The target is an IrrE N-terminal-like domain-containing protein from Bacilli.

Target sequence: MLPNNVKVGGVNYTVEEVPHLIADQELWGQILMRDAKIQIDSSLGVDRKRQTLIHELTHAIFLEAGYKDQDEDMINRVSIVLHQVLQDNPSLFHSAVHIAEKFTMKKLKKRERMKL

Starting minibinder sequence: SRLARRLRRRLRYLERRIRRLQRRINRLMREQYDLYSKNKKPKKSQDPFGFGAPDFTPAQEAEYDRIGRELFAARQEYLAAEEEYDEIAALLA

Backbone model:
Amino acid sequence: MLPNNVKVGGVNYTVEEVPHLIADQELWGQILMRDAKIQIDSSLGVDRKRQTLIHELTHAIFLEAGYKDQDEDMINRVSIVLHQVLQDNPSLFHSAVHIAEKFTMKKLKKRERMKL
Amino acid sequence: SRLARRLRRRLRYLERRIRRLQRRINRLMREQYDLYSKNKKPKKSQDPFGFGAPDFTPAQEAEYDRIGRELFAARQEYLAAEEEYDEIAALLA
């Protein structure tokens, strides 16, 4: 399931799934910078939708960093790796409460094992 | 101790498994992008911010999605192995 919104550099992009984007425009997805909107073809499988979202976010990131002219092959390659980074590191910026709970549970398990 | 030796053997096994999973993930990522890249349509002059839908045959659609599913599965295995490695390493610290 895709998020409804993603914030990039202070800009809040709405994320919407639209029918017929492939048929009408030959696109899996697109980012409409002026409207702060990301559109993804609703017919795609979940993983392809996620990949497409990361691709459009990569465009937004480079634009916010000051790159108005973007090489599409570079965006493709960077977005594929970025997608993997996010999937491989799901806890990258977890809340402090969640992290503290994990450390507490590890300490309790270690203490119980040492008693044995 | 006997427990510590068993845990160290498990760590070595997990290291090898993690390296195998990393190589598999990297290969699958390259294969999926290569399939996309060789089948992407010539660029439209007025679409700099779109993700172009490639010219896939039905077989290529299935292959792209198969690779995606294998990537997801391998990634789940990788994360589970990393978690077990970290847990055991903490016990031996």

All structures and outcomes described here are computational predictions, not laboratory measurements.

## Candidate 1

The binder receives F51I and P54I. F51 pairs its backbone with target W28 and G29 and rests against W28, T52 and H55; P54 also contacts target W28. The modelled interface deteriorates sharply, and the starting design remains the current lead. No reliable binding mode emerges, possibly because packing around W28 depends on one or both of the lost rings.

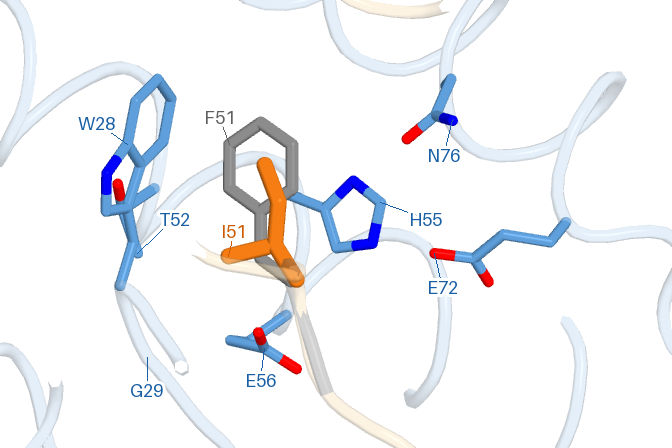
F51I (old side chain gray, new orange) among target residues (blue) including W28, T52 and H55. Dashes in these pictures mark polar contacts in a single prediction; only those that persist from model to model count as bonds in the text.

## Candidate 2

E61D shortens a side chain that forms a salt bridge with target R48, and Y78K replaces one without a stable target contact. Predicted affinity is higher, and both mutations are kept. D61 retains the bridge and adds a backbone hydrogen bond with R48, while K78 pairs with target D88 in place of binder R75. Either charge pairing could account for the gain.

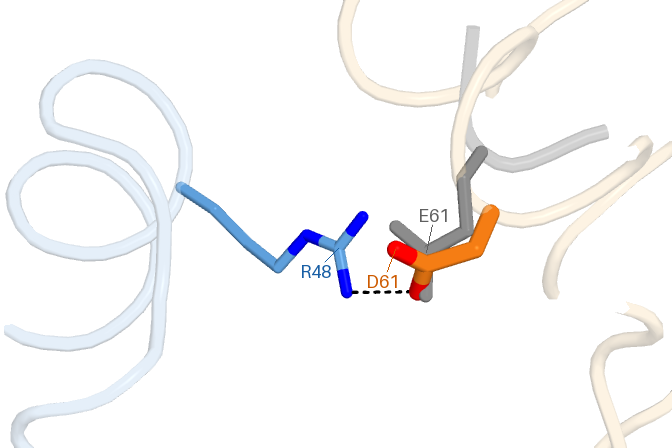
E61D beside target R48.

## Candidate 3

K41L and A53G alter binder loop positions. K41 forms a salt bridge with target E26; A53 nestles among target I22, E26, L27 and W28 and bonds to the E26 backbone. Predicted affinity is much lower, and neither mutation is kept. The binder cannot be placed with confidence, which may reflect the lost charge, the lost methyl group or a more flexible loop.

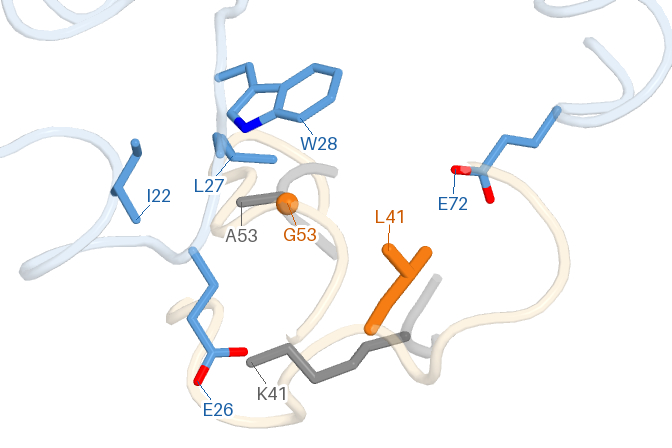
A53G and K41L, laid onto the earlier design's pose, near target I22, E26, L27 and W28.

## Candidate 4

L71R and F72N lie in the binder's second helix. L71 has no consistent partner, and F72 only grazes target D47, R50 and Q87. The modelled interface improves, making this the current lead. R71 forms a salt bridge with target D47, and N72 hydrogen-bonds to target D47 and Q87. Polar side chains plausibly suit this patch, although neither mutation is tested alone.

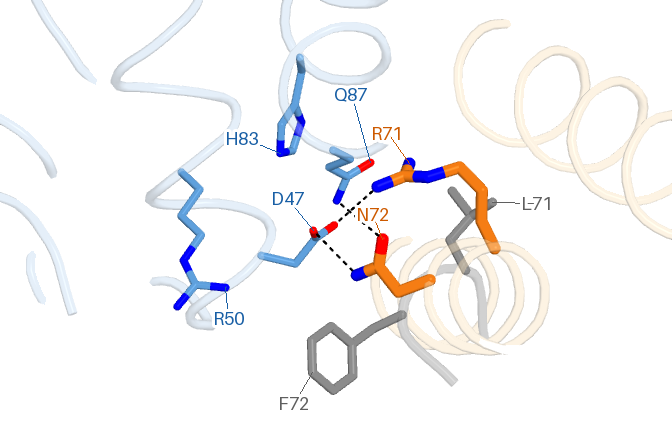
F72N and L71R with target D47, R50, H83 and Q87.

## Candidate 5

D65N and E83Q neutralize binder acids paired with target R48 and K106, respectively. The modelled interface deteriorates, so both acids stay. N65 holds R48 by a hydrogen bond only, Q83 has no lasting contact, and binder D61, R71 and N72 each lose a polar interaction. Weaker charge attraction at either site is a likely cause.

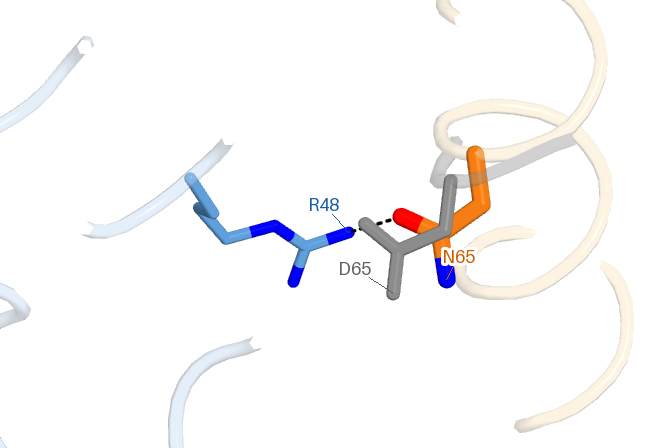
D65N beside target R48.

## Candidate 6

D47K reverses the charge of a binder loop residue that brushes target Q25 and L27. Predicted affinity is about the same, and the current lead stands. K47 merely skims Q25, suggesting that this position is too peripheral for its charge to matter much.

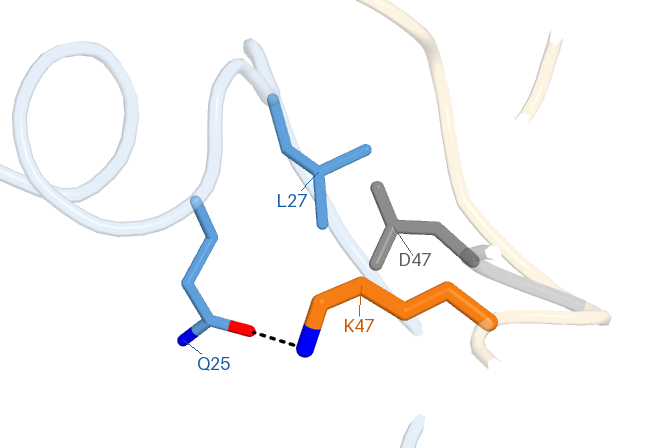
Binder D47K near target Q25 and L27.

## Candidate 7

F51Y adds a hydroxyl to the ring lying against target W28, T52 and H55, while E87H replaces a residue touching target K110. The modelled interface is comparable, and neither mutation is adopted. Y51 preserves the phenylalanine's contacts and hydrogen-bonds to target N76, so the site appears to accept either ring. Any benefit may be offset, since H87 disengages and binder E83 loses its bridge to target K106.

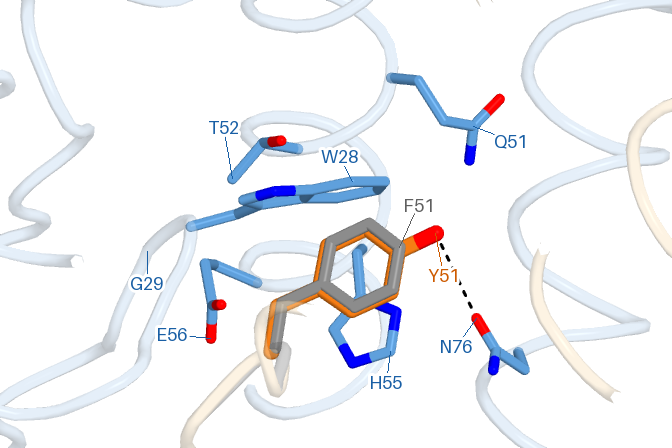
F51Y among target residues including W28, T52, H55 and N76.

## Candidate 8

D65L removes an acid paired with target R48, and L79Y enlarges a residue at the fringe of target Q87 and D88. The modelled interface deteriorates severely, and the pair is dropped. No dependable complex is predicted. Loss of the salt bridge would agree with candidate 5, though the bulky tyrosine may also contribute.

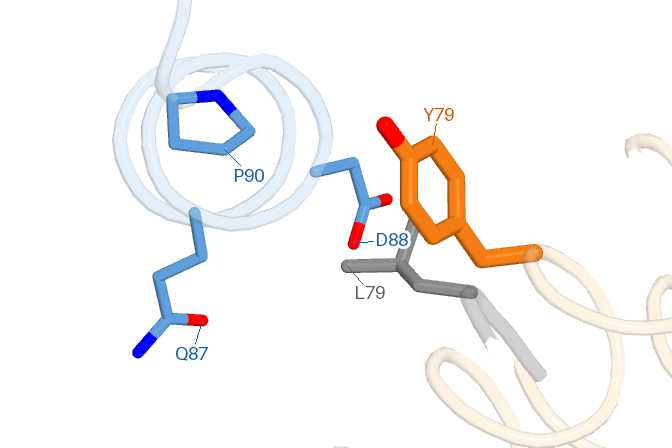
L79Y near target Q87, D88 and P90.

## Candidate 9

F56H changes a binder loop residue that leans on target W28. Predicted affinity is far lower, so F56 stays. The binder no longer finds a convincing position on the target. Histidine is smaller and more polar, and probably cannot reproduce phenylalanine's hydrophobic packing against the tryptophan.

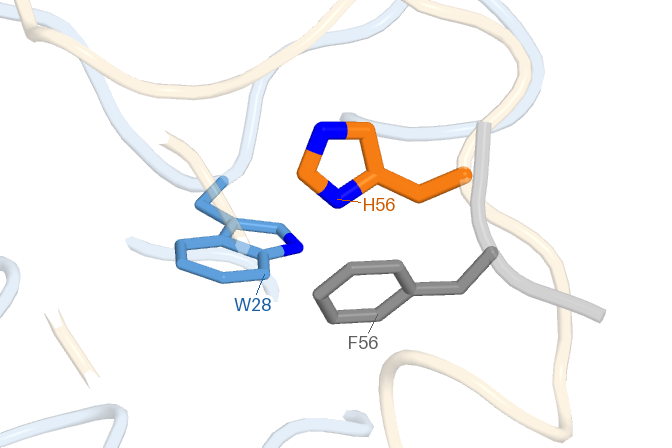
F56H, laid onto the earlier design's pose, beside target W28.

## Candidate 10

D65Y alone exchanges the aspartate bridging to target R48 for an aromatic residue. The result is much lower predicted affinity, with no trustworthy binding mode, and the current lead is retained. Taken with the asparagine and leucine variants, this suggests that position 65 needs a compact, negatively charged side chain.

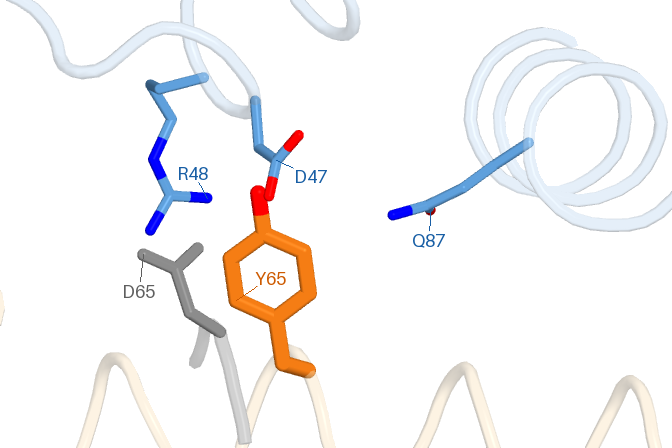
D65Y with target D47, R48 and Q87.

## Candidate 11

N72K replaces the asparagine that hydrogen-bonds to target D47 and Q87. The modelled interface deteriorates, and the mutation is discarded. K72 sits near the similarly charged target R50, and binder R71 and K78 lose their salt bridges. Electrostatic repulsion probably unsettles this stretch of helix.

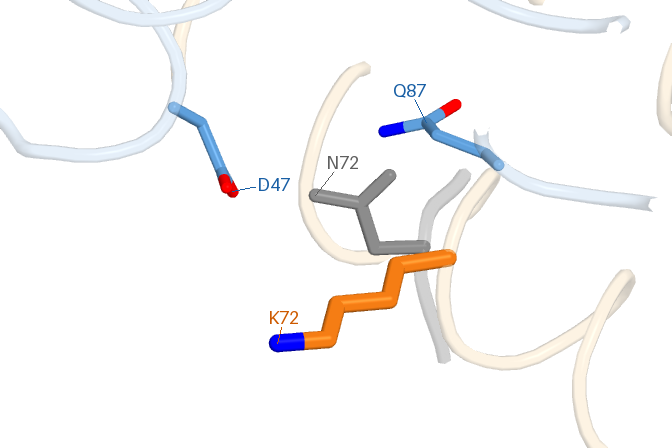
N72K near target D47 and Q87.

## Candidate 12

R75S shortens a residue that hydrogen-bonds to target Q84 and Q87 and forms a salt bridge with target D88. Predicted affinity is higher, and this becomes the current lead. S75 hydrogen-bonds to Q84 and D88. Binder I25, Y33 and Y64 gain contacts, while R71 and N72 lose polar ones. The smaller side chain may let the helices settle more favorably against the target.

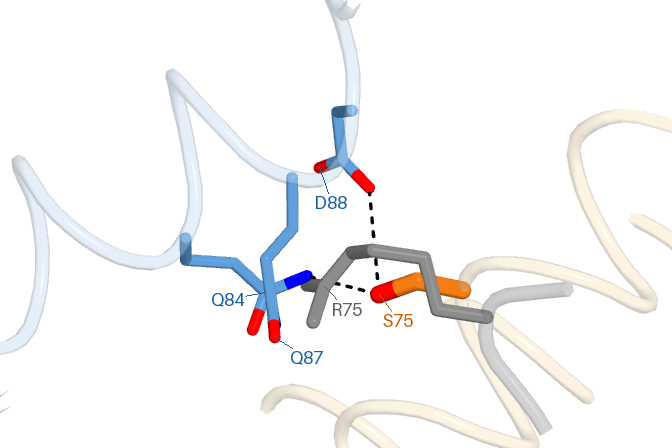
R75S with target Q84, Q87 and D88.

## Candidate 13

I25T introduces a hydroxyl where the binder's first helix meets target Q84. Predicted affinity is essentially unchanged, and I25 stays. T25 maintains the contact, suggesting that either branched side chain serves here.

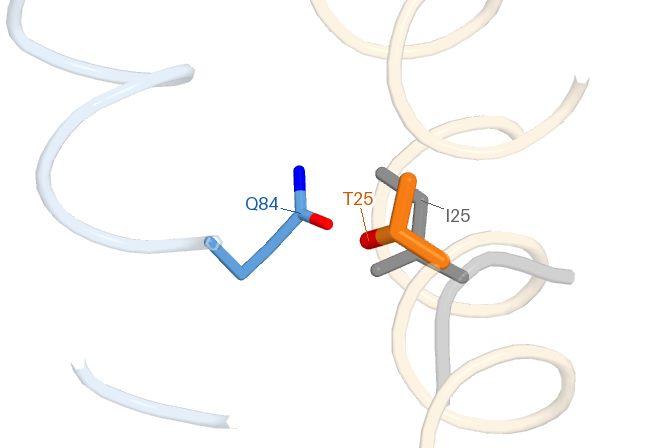
I25T beside target Q84.

## Candidate 14

This candidate combines M29L and Y64L. M29 lies against target I80 and Q84; Y64 contacts target W28, R48 and Q51, hydrogen-bonding to the last. The modelled interface deteriorates, and neither is carried forward. L29 keeps the same partners, whereas L64 loses Q51, and binder K41 and K43 lose their salt bridges. The missing tyrosine is a plausible cause, but an effect of M29L cannot be excluded.

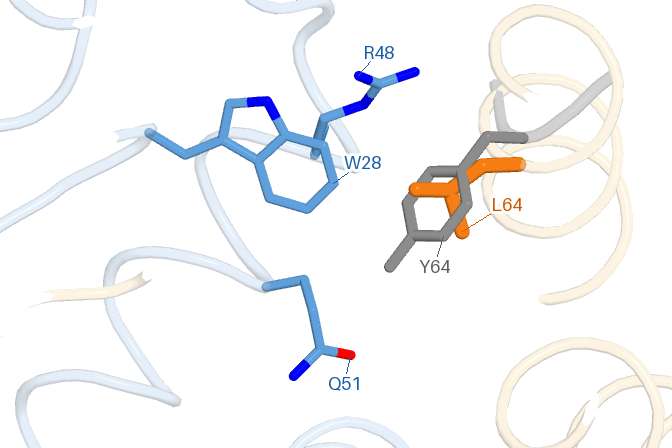
Y64L with target W28, R48 and Q51.

## Candidate 15

N72F restores phenylalanine where asparagine now scarcely reaches target D47 and Q87, and L79I reshapes a residue touching target P90. The modelled interface improves, and both mutations enter the current lead. F72 rests on Q87, I79 contacts target D88 and P90, and binder S75 bonds to the Q87 backbone. With the N72 hydrogen bonds already gone after R75S, nonpolar packing may be more useful here, though the gain could come from either mutation.

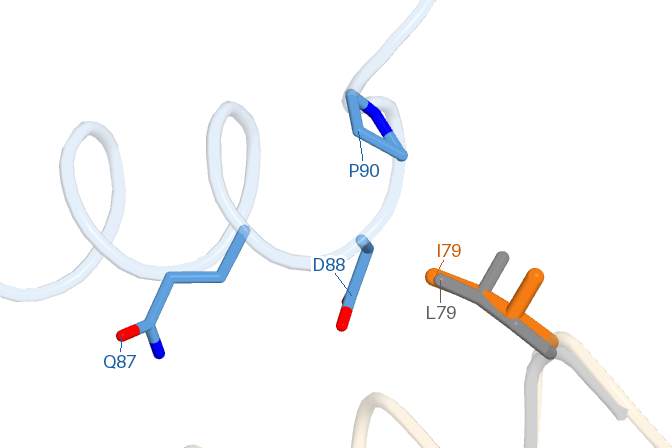
L79I near target Q87, D88 and P90.

## Candidate 16

I25V trims a residue touching target Q84, and F56D puts an acid in place of the ring against target W28. Predicted affinity is far lower, and both are rejected. No credible binding arrangement remains. Given the tolerance of I25T and the effect of F56H, position 56 is the likelier source.

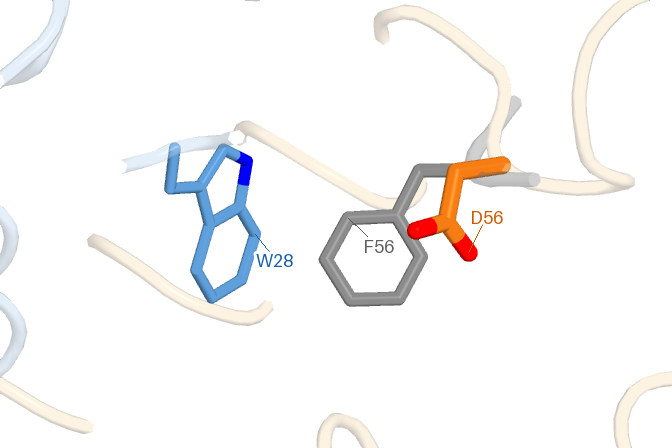
F56D, laid onto the earlier design's pose, beside target W28.

## Candidate 17

G68A adds a methyl group where the binder only just meets target D47, and I79V shortens the residue against target D88 and P90. The modelled interface deteriorates, leaving the current lead in place. A68 now contacts target D47, and V79 keeps both partners; these contacts do not explain the decline.

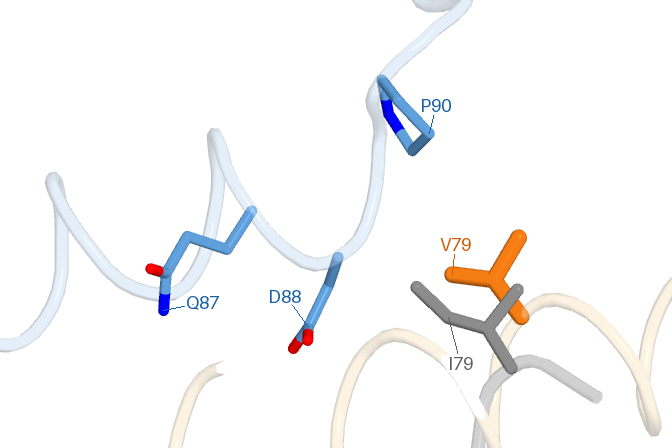
I79V near target Q87, D88 and P90.

## Final design

Candidate 15 is the best overall, with a confidently modelled interface and much higher predicted affinity than the start. It carries E61D, L71R, R75S, Y78K and L79I, with position 72 back at its original phenylalanine.

Final sequence: SRLARRLRRRLRYLERRIRRLQRRINRLMREQYDLYSKNKKPKKSQDPFGFGAPDFTPAQDAEYDRIGRERFAASQEKIAAEEEYDEIAALLA

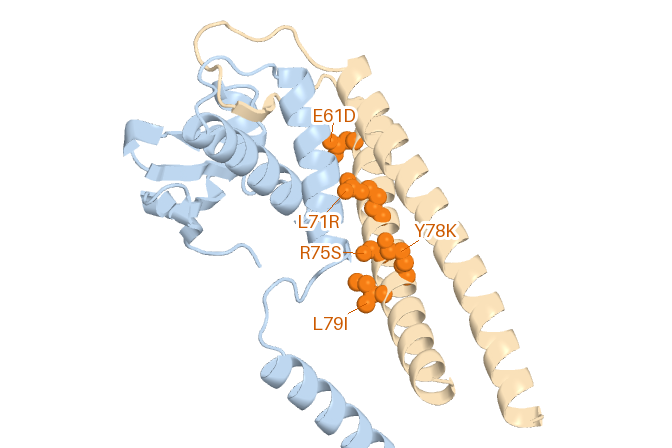
The final complex, with the target pale blue, the binder pale orange and side chains that differ from the start as orange spheres.

## What the predictions favor

The predictions favor hydrophobic packing around target W28: phenylalanine or tyrosine at binder position 51 and phenylalanine at 56, supported by Y36, A53, P54 and Y64. Binder F49 and F51 pair their backbones with the target strand, while M29 and Y33 cover the target helix from D73 to Q84.

Charges are best matched locally, with binder aspartates at 61 and 65 facing target R48, K41 facing target E26 and K78 facing target D88. Along target Q84 to P90, serine is preferred to arginine at binder position 75. R71, F72 and I79 accompany it, although their individual benefits are unresolved.

The predictions argue against polar replacements at binder position 56, loss of the acid at 65 and lysine at 72. F51I, P54I, K41L, A53G and Y64L also warrant caution, though each appears only alongside another mutation. Binder positions 25 and 47 seem more permissive.